The starting design was a 63-residue minibinder that laid two helices against its target, the eukaryotic small ribosomal subunit protein uS2c. All structures and outcomes here are model predictions, and experiments might show something different.

Target sequence: MIRAITKGSHDFFKLHDLVKVESLLEARVHFGHKEEMFNGYMRPYIFGKRLGVLILDLDKTASHLRRALDVTAEIAYREGIILFNHQSRQNGHLVEDAAKECGEYASCRRWKSSIFSNSTREFGSITRLPDLVILFSTVGLANKTHEAVIMSSKLLIPTIGICDTNSDPRLVTYPIPGNDDTPESIEHYCKLFKTAVLRGKEKRKEIIDNHGEEFYIRTLDDI

Starting binder sequence: MTEKERRKRYVKLYLLWFRKEGGDDKEEEKKFAMEILGITEEQAEKLVNAKTEEELEKILDEI

Folding the sequences together gives this model.
Amino acid sequence: MIRAITKGSHDFFKLHDLVKVESLLEARVHFGHKEEMFNGYMRPYIFGKRLGVLILDLDKTASHLRRALDVTAEIAYREGIILFNHQSRQNGHLVEDAAKECGEYASCRRWKSSIFSNSTREFGSITRLPDLVILFSTVGLANKTHEAVIMSSKLLIPTIGICDTNSDPRLVTYPIPGNDDTPESIEHYCKLFKTAVLRGKEKRKEIIDNHGEEFYIRTLDDI
Amino acid sequence: MTEKERRKRYVKLYLLWFRKEGGDDKEEEKKFAMEILGITEEQAEKLVNAKTEEELEKILDEI
């Protein structure tokens, strides 16, 4: 029974059809940075080059996005705390709004090393660390890996991160090759991750309403 | 889908997107198609001058 409900549906949260290459193109997700900014560890994700700008392979972006959306929905299904992160004056409000609309948290101000040690101040009345961090850009100062990725890795908190062509994806638990600057791209990611969170919460309620809480707890071993 | 077929589909979607955005730098699009698909300049010229999705598909099927 549990395996038929969870494993017989390889797309348990029904998120995979939300990710289409056509929609990613419309959101300009395929635009990377100029070739001279390239980080060699992003090489597997490069489709080509146009006018000196690297073009990302959106088939790989879609595959990585689907995986990341499933992870996000699973954390939400398990009642985990999810932190949305984006250090951008132009786009931070998009990320803040998406987090608010799905009942999760955002950190869009300059990252401080004390943010995880002082979680009550950053997350209001909650005194626990996030179970997942979603970074809408993984590059920090001087084109180096964002401190949130490094700190999350040290604390064993899984990270989902948008990795533009100048990013080092190695410390990101679930890297997603994609444009991390264009408002249309950020808005598109926000819509997808908000939907993933909501479907995870909705699926939990559905399972409990239809099969009871004891059954829900048993599903946690299978997903 | 083979890697060749995957790349042809991506180039088709990219070219349709580029035209929708009002792009008109056909020389750069030829270079892009040649690099990605490993095709000749003559074949790339046909692709960038195609007017419809059906025309693009026909040309790509010949490659």
């Amino acid at each position: 029974m549990i395996r038929a409900i969870t494993k017989g549906s390889h797309d348990f949260f029904k998120l995979h059809d939300l990710v289409k290459v056509e929609s990613l193109l419309e959101a300009r997700v395929h635009f990377g940075h100029k070739e001279e900014m390239f980080n060699g560890y992003m090489r597997p994700y490069i489709f080509g080059k146009r006018l000196g700008v690297l073009i990302l392979d959106l088939d790989k972006t879609a595959s990585h996005l689907r995986r990341a959306l499933d992870v996000t929905a699973e954390i939400a299904y398990r009642e985990g705390i999810i932190l949305f992160n984006h250090q951008s004056r132009q786009n931070g409000h998009l990320v803040e709004d998406a987090a608010k609309e799905c009942g999760e948290y955002a950190s869009c101000r300059r990252w401080k090393s004390s943010i995880f040690s002082n979680s009550t101040r950053e997350f209001g009345s909650i005194t626990r660390l996030p179970d997942l961090v979603i970074l809408f850009s993984t590059v920090g100062l001087a084109n180096k890996t964002h401190e949130a990725v490094i700190m999350s890795s040290k604390l064993l908190i899984p990270t989902i991160g948008i990795c533009d062509t100048n990013s080092d994806p190695r410390l990101v638990t679930y890297p997603i090759p994609g444009n991390d600057d264009t408002p249309e791209s950020i808005e598109h990611y926000c819509k997808l991750f908000k939907t993933a969170v909501l479907r995870g919460k909705e699926k939990r309620k559905e399972i409990i309403d239809n099969h009871g809480e004891e059954f829900y707890i048993r599903t946690l071993d299978d997903i | 889908m083979t890697e060749k077929e995957r790349r042809k589909r991506y180039v088709k979607l990219y070219l349709l997107w580029f035209r929708k955005e009002g792009g008109d730098d056909k020389e750069e699009e030829k270079k892009f198609a040649m690099e990605i698909l490993g095709i000749t300049e003559e074949q790339a010229e046909k692709l960038v001058n195609a007017k419809t999705e059906e025309e693009l598909e026909k040309i790509l099927d010949e490659i």

The binder's first helix set Y10, Y14 and W17 against a largely nonpolar target surface that included V21, L25, H30, F31, F47 and L58. From the second helix, F32 and I36 also met the target's F47. Salt bridges surrounded this center, joining the binder's R6 to D57 and D59, its K20 to E26, its E21 to R28 and its E29 to R50. Each round altered the best design so far, called the parent.

The first round changed F to W at position 18, where the phenylalanine had rested against the target's R50. The predicted effect on binding was favorable, and the variant became the parent. The tryptophan only grazed R50, so the contacts did not explain the gain.

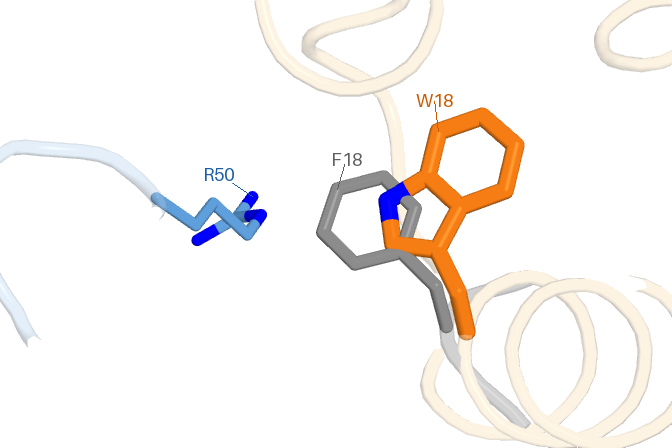
F to W at position 18 beside the target's R50, with the old side chain gray, the new one orange and target residues blue. Only one of the repeated predictions is pictured each time, with dashes for its possible hydrogen bonds; the description keeps to bonds found in a majority of the models.

The next round combined Y to W at position 10 with W to I at position 17. Y10 had touched the target's F47, D57 and L58 and hydrogen-bonded to the L56 backbone, while W17 had covered L25, H30 and F31 and bonded to the L25 backbone. The variant was predicted to bind far less tightly than the parent and was dropped. W10 lay against L25, H30, F47 and I55, and I17 against E22, L25 and E26. Both backbone bonds and the contact with F31 were gone, so either substitution could have been costly.

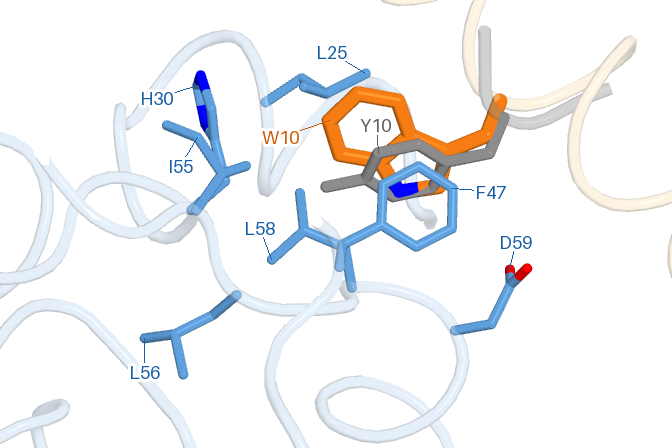
Y to W at position 10, with the target's L25, H30, F47, I55, L56, L58 and D59.

Round three made R to K at position 9 and I to Y at position 36. The arginine had paired with the target's D59, and the isoleucine had leaned on F47. The model pointed to a severe impairment, and the parent stayed. The variant could not be placed reliably on the target. A tyrosine may have been too bulky beside F47, but the lysine's share was unknown.

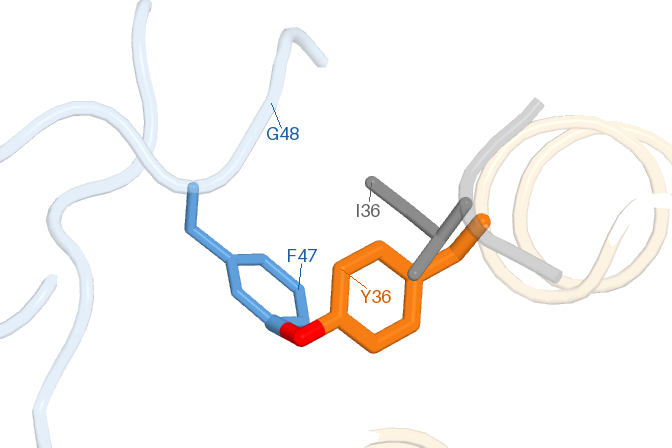
I to Y at position 36, near the target's F47 and G48.

Then came W to F at position 17 and E to D at position 29, replacing the ring over the target's L25, H30 and F31 and an acid paired with R50. The modelled complex appeared more stable, and both substitutions were carried forward. F17 covered the same patch without the bond to the L25 backbone, and the shorter D29 kept the salt bridge. Meanwhile the binder's Y10 traded its bond to L56 for one to D59. The tryptophan's hydrogen bond thus seemed dispensable, though neither substitution could be credited alone.

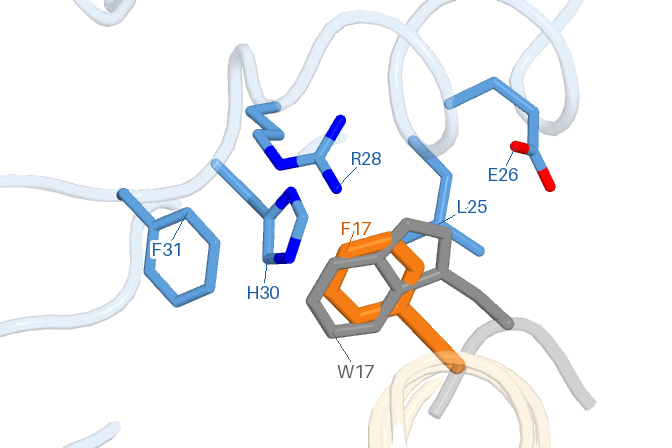
W to F at position 17, with the target's L25, E26, R28, H30 and F31.

Round five tried Y to V at position 14 and F to I at position 17. In this parent, Y14 lay among the target's L25, H30, F47, I55 and L58 and bonded to the backbone of L56 and L58, while F17 covered L25, H30 and F31. The prediction was unfavorable, and the pair was discarded. V14 merely brushed L25, and I17 met L25 and E26 but missed H30 and F31. These short, branched side chains probably left the nonpolar surface underfilled.

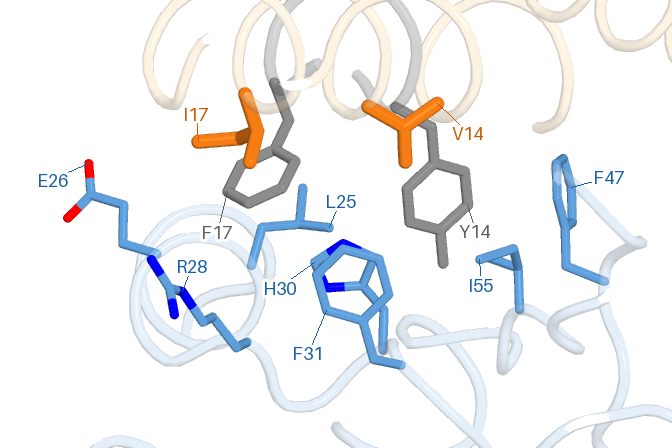
Y to V at position 14 and F to I at position 17, with the target's L25, H30, F31, F47 and I55.

The sixth round paired F to M at position 17 with F to R at position 32, exchanging the rings that lay on the target's L25, H30 and F31 and on its F47 and G48. Much weaker binding was predicted, so the parent stood. The model found no trustworthy arrangement for the complex. An arginine near the target's positive K49 and R50 could have been repelled, and a flexible methionine may have stood in poorly for a flat ring.

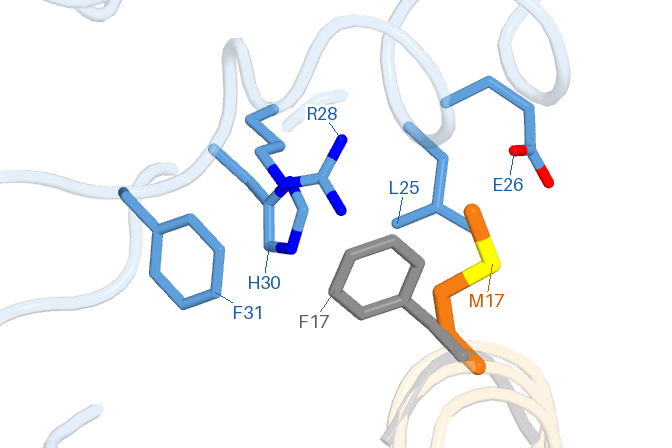
F to M at position 17, laid onto the parent's pose, with the target's L25, E26, R28, H30 and F31.

Round seven made a single substitution, E to P at position 28, where the glutamate had touched the target's L51 and bonded to its backbone. In the model this was a probable wash, and it was not kept. Proline lay against R50 and L51, while the binder's G23 lost its backbone bond to R50. The new packing may have offset the lost hydrogen bonds.

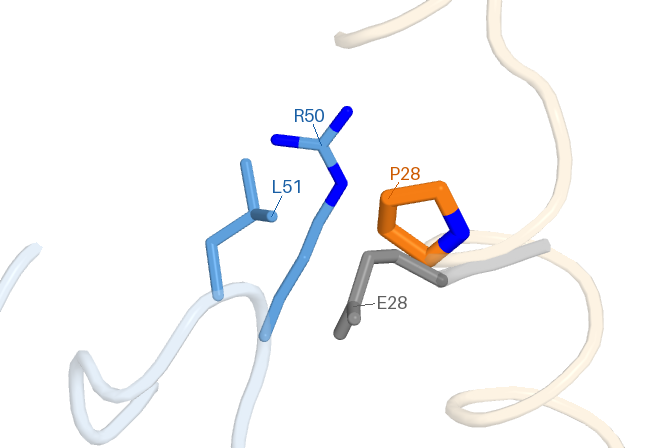
E to P at position 28, beside the target's R50 and L51.

Next were E to K at position 21 and D to P at position 25. The binder's E21 had paired with the target's R28 while sitting near the like-charged E26, and its loop residue D25 had skimmed R50 and L51. The computed complex looked far less stable, and the parent was retained. Neither new residue held a lasting contact. Reversing the charge removed the bridge to R28, a plausible cause, although proline may also have strained the loop.

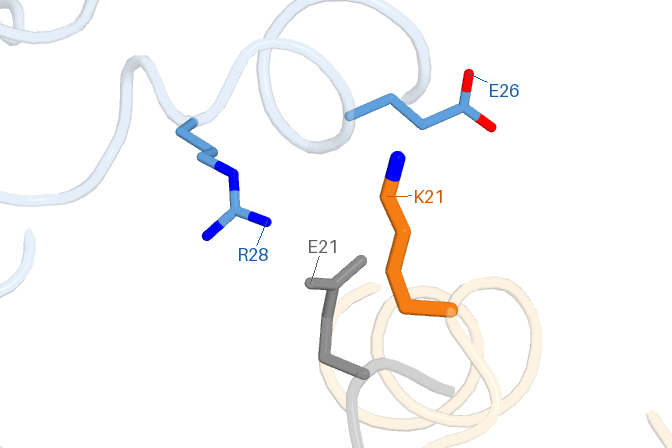
E to K at position 21, near the target's E26 and R28.

Round nine changed F to L at position 17 and E to Q at position 21, the residues that covered the target's L25, H30 and F31 and bridged to R28. The predicted effect was strongly unfavorable, and neither was adopted. L17 hardly reached L25 and H30, and the neutral Q21 only grazed R28. Similar size or polarity apparently did not make up for a missing ring or charge, though the two losses could not be separated.

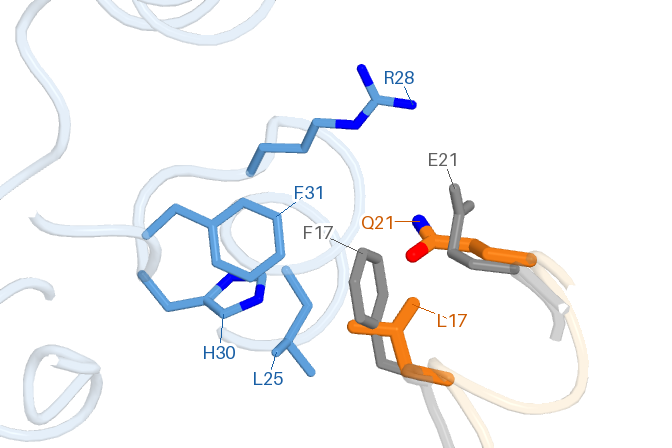
F to L at position 17 and E to Q at position 21, with the target's L25, R28, H30 and F31.

The tenth round altered the binder's loop, with G to D at position 23 and D to Q at position 25. The glycine backbone had bonded to the target's R50, and the aspartate had lightly touched R50 and L51. The variant was expected to bind much less tightly and was set aside. Q25 gained a hydrogen bond to R50, but D23 made no consistent contact and the binder shifted on the target. Glycine permits backbone angles that other residues resist, and the loop may have needed that freedom.

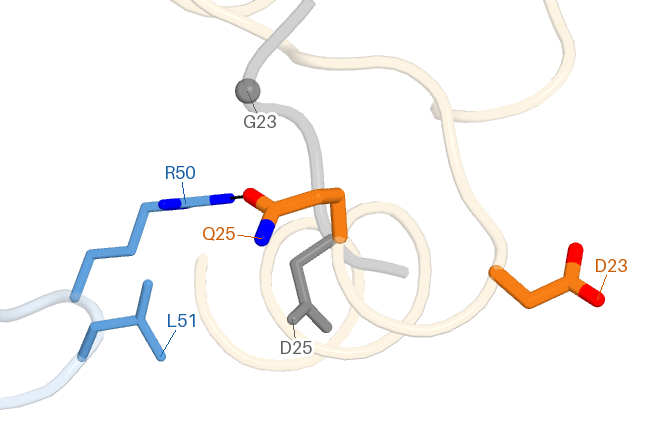
G to D at position 23 and D to Q at position 25, with the target's R50 and L51.

Round eleven brought Y to L at position 14 and I to V at position 36. The tyrosine had spanned the target's L25, H30, F47, I55 and L58, with backbone bonds to L56 and L58, and the isoleucine had touched F47. The computed result was a probable improvement, and this variant became the parent. L14 sat against H30, F47 and I55, V36 still reached F47, and the binder's Y10 regained its bond to the L56 backbone. Leucine may have filled enough space, where the earlier valine had not, while leaving that backbone to Y10. The part played by V36 was not isolated.

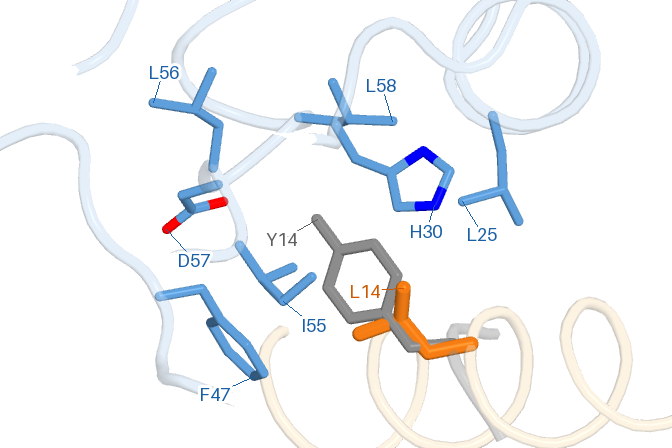
Y to L at position 14, with the target's L25, H30, F47, I55, L56, D57 and L58.

The following round made W to Q at position 18 and D to I at position 29. Both old residues had engaged the target's R50, one by packing and one by a salt bridge. The predicted complex appeared less stable, and the parent remained. Q18 touched and hydrogen-bonded to R50, but I29 scarcely met it, and the bond from the binder's G23 disappeared. A neutral hydrogen bond may have been too little to replace the charge pair.

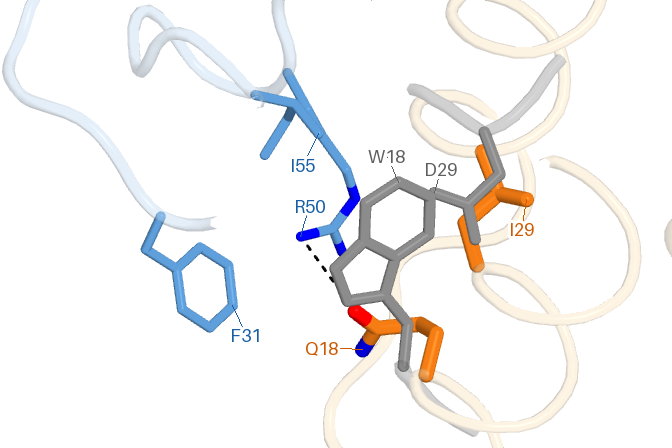
W to Q at position 18 and D to I at position 29, with the target's F31, R50 and I55.

Round thirteen tried E to D at position 21, the partner of the target's R28, and D to S at position 25, which had just brushed R50. The model showed essentially no effect, so the parent was kept. D21 preserved the salt bridge, and S25 remained marginal. Set beside the lysine and glutamine variants, this suggested that charge mattered more than length at position 21.

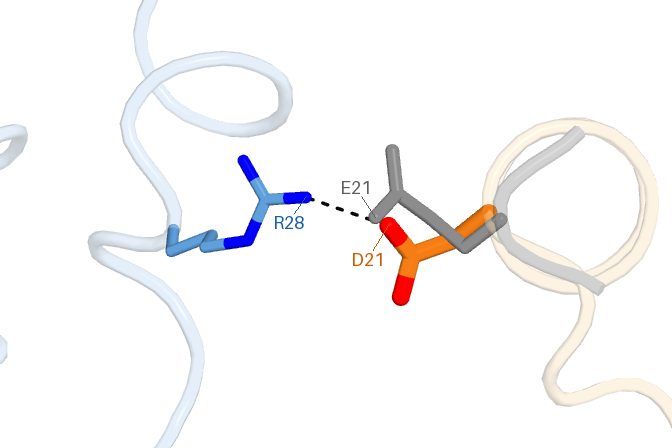
E to D at position 21, beside the target's R28.

Then came Y to V at position 10 and D to Y at position 29. Y10 had touched the target's V21, F47, D57 and L58 and bonded to the L56 and L58 backbone, while D29 had paired with R50. Predicted binding was far weaker than the parent's, and the variant went no further. V10 reached only F47, and Y29 lay on R50 without a charge to offer. The loss of the tyrosine's reach and hydroxyl, of the salt bridge, or of both was the likely cause.

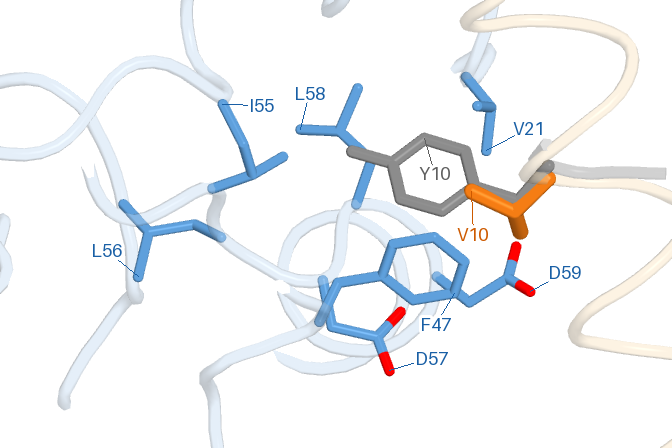
Y to V at position 10, with the target's V21, F47, I55, L56, D57, L58 and D59.

Round fifteen changed only E to F at position 35, where the glutamate had made faint contact with the target's K49. The prediction was a probable wash, and the parent carried on. The phenylalanine found no regular partner, presumably because this position lay at the edge of the interface.

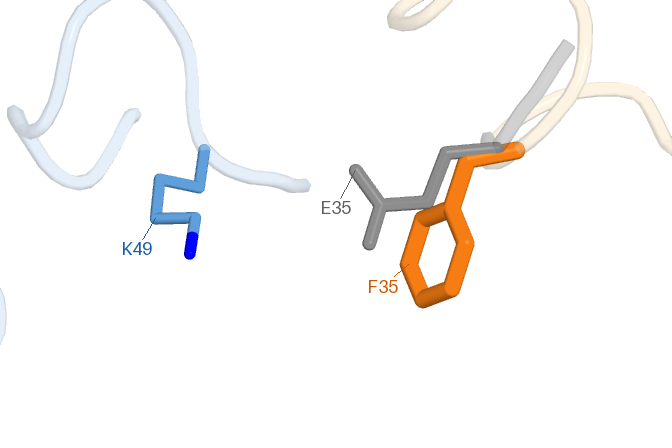
E to F at position 35, near the target's K49.

Round sixteen combined R to D at position 7 with F to G at position 32. The arginine had rested on the target's F47, and the phenylalanine had stretched along F47, G48, K49 and R50. The modelled complex looked less stable, and neither substitution was kept. D7 still touched F47 but sat near the like-charged D57, G32 lost hold of the strand, and the binder's R6 lost its bridges to D57 and D59. Both repulsion and lost packing could have contributed.

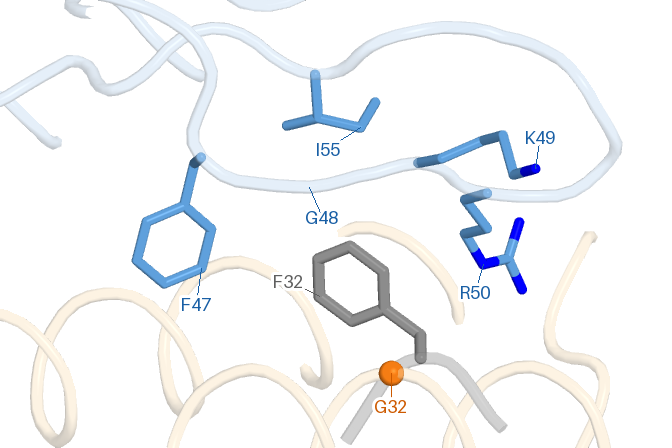
F to G at position 32, with the target's F47, G48, K49, R50 and I55.

The best design overall was the one from round eleven, with a confidently modelled interface and far better predicted binding than the start. It carried Y to L at position 14, W to F at 17, F to W at 18, E to D at 29 and I to V at 36.

Final binder sequence: MTEKERRKRYVKLLLLFWRKEGGDDKEEDKKFAMEVLGITEEQAEKLVNAKTEEELEKILDEI

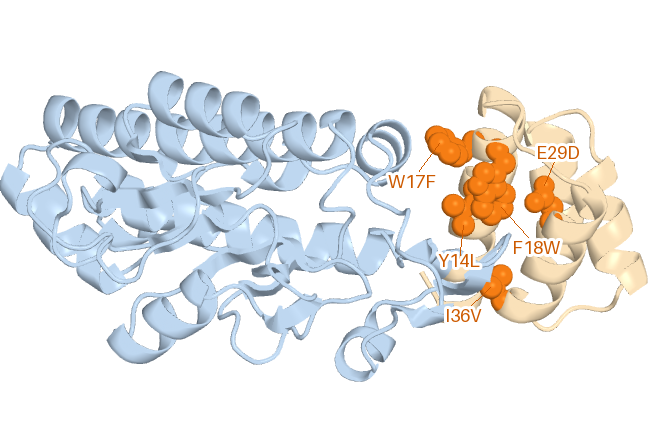
The final complex, with the target pale blue, the binder pale orange and the side chains that differ from the start as orange spheres.

Since most substitutions came in pairs, the lessons for single positions remained inferences. At the center, the predictions favored a tyrosine at binder position 10 to reach the target's L56 and L58 backbone, a leucine at 14 against H30, F47 and I55, and an aromatic ring at 17 over L25, H30 and F31. They also favored phenylalanine at 32 and a modest aliphatic residue at 36 around the target's F47, with tryptophan at 18 and glycine at 23 beside R50. At the rim, they favored acids at binder positions 21 and 29 facing the target's R28 and R50, and the best design kept R6 opposite D57 and D59. Binder positions 28 and 35 appeared tolerant. The predictions argued against very small side chains at 10, 14 or 32, nonaromatic ones at 17, added bulk at 10 or 36, removal of either acid, and like charges facing each other at 7, 21 or 32.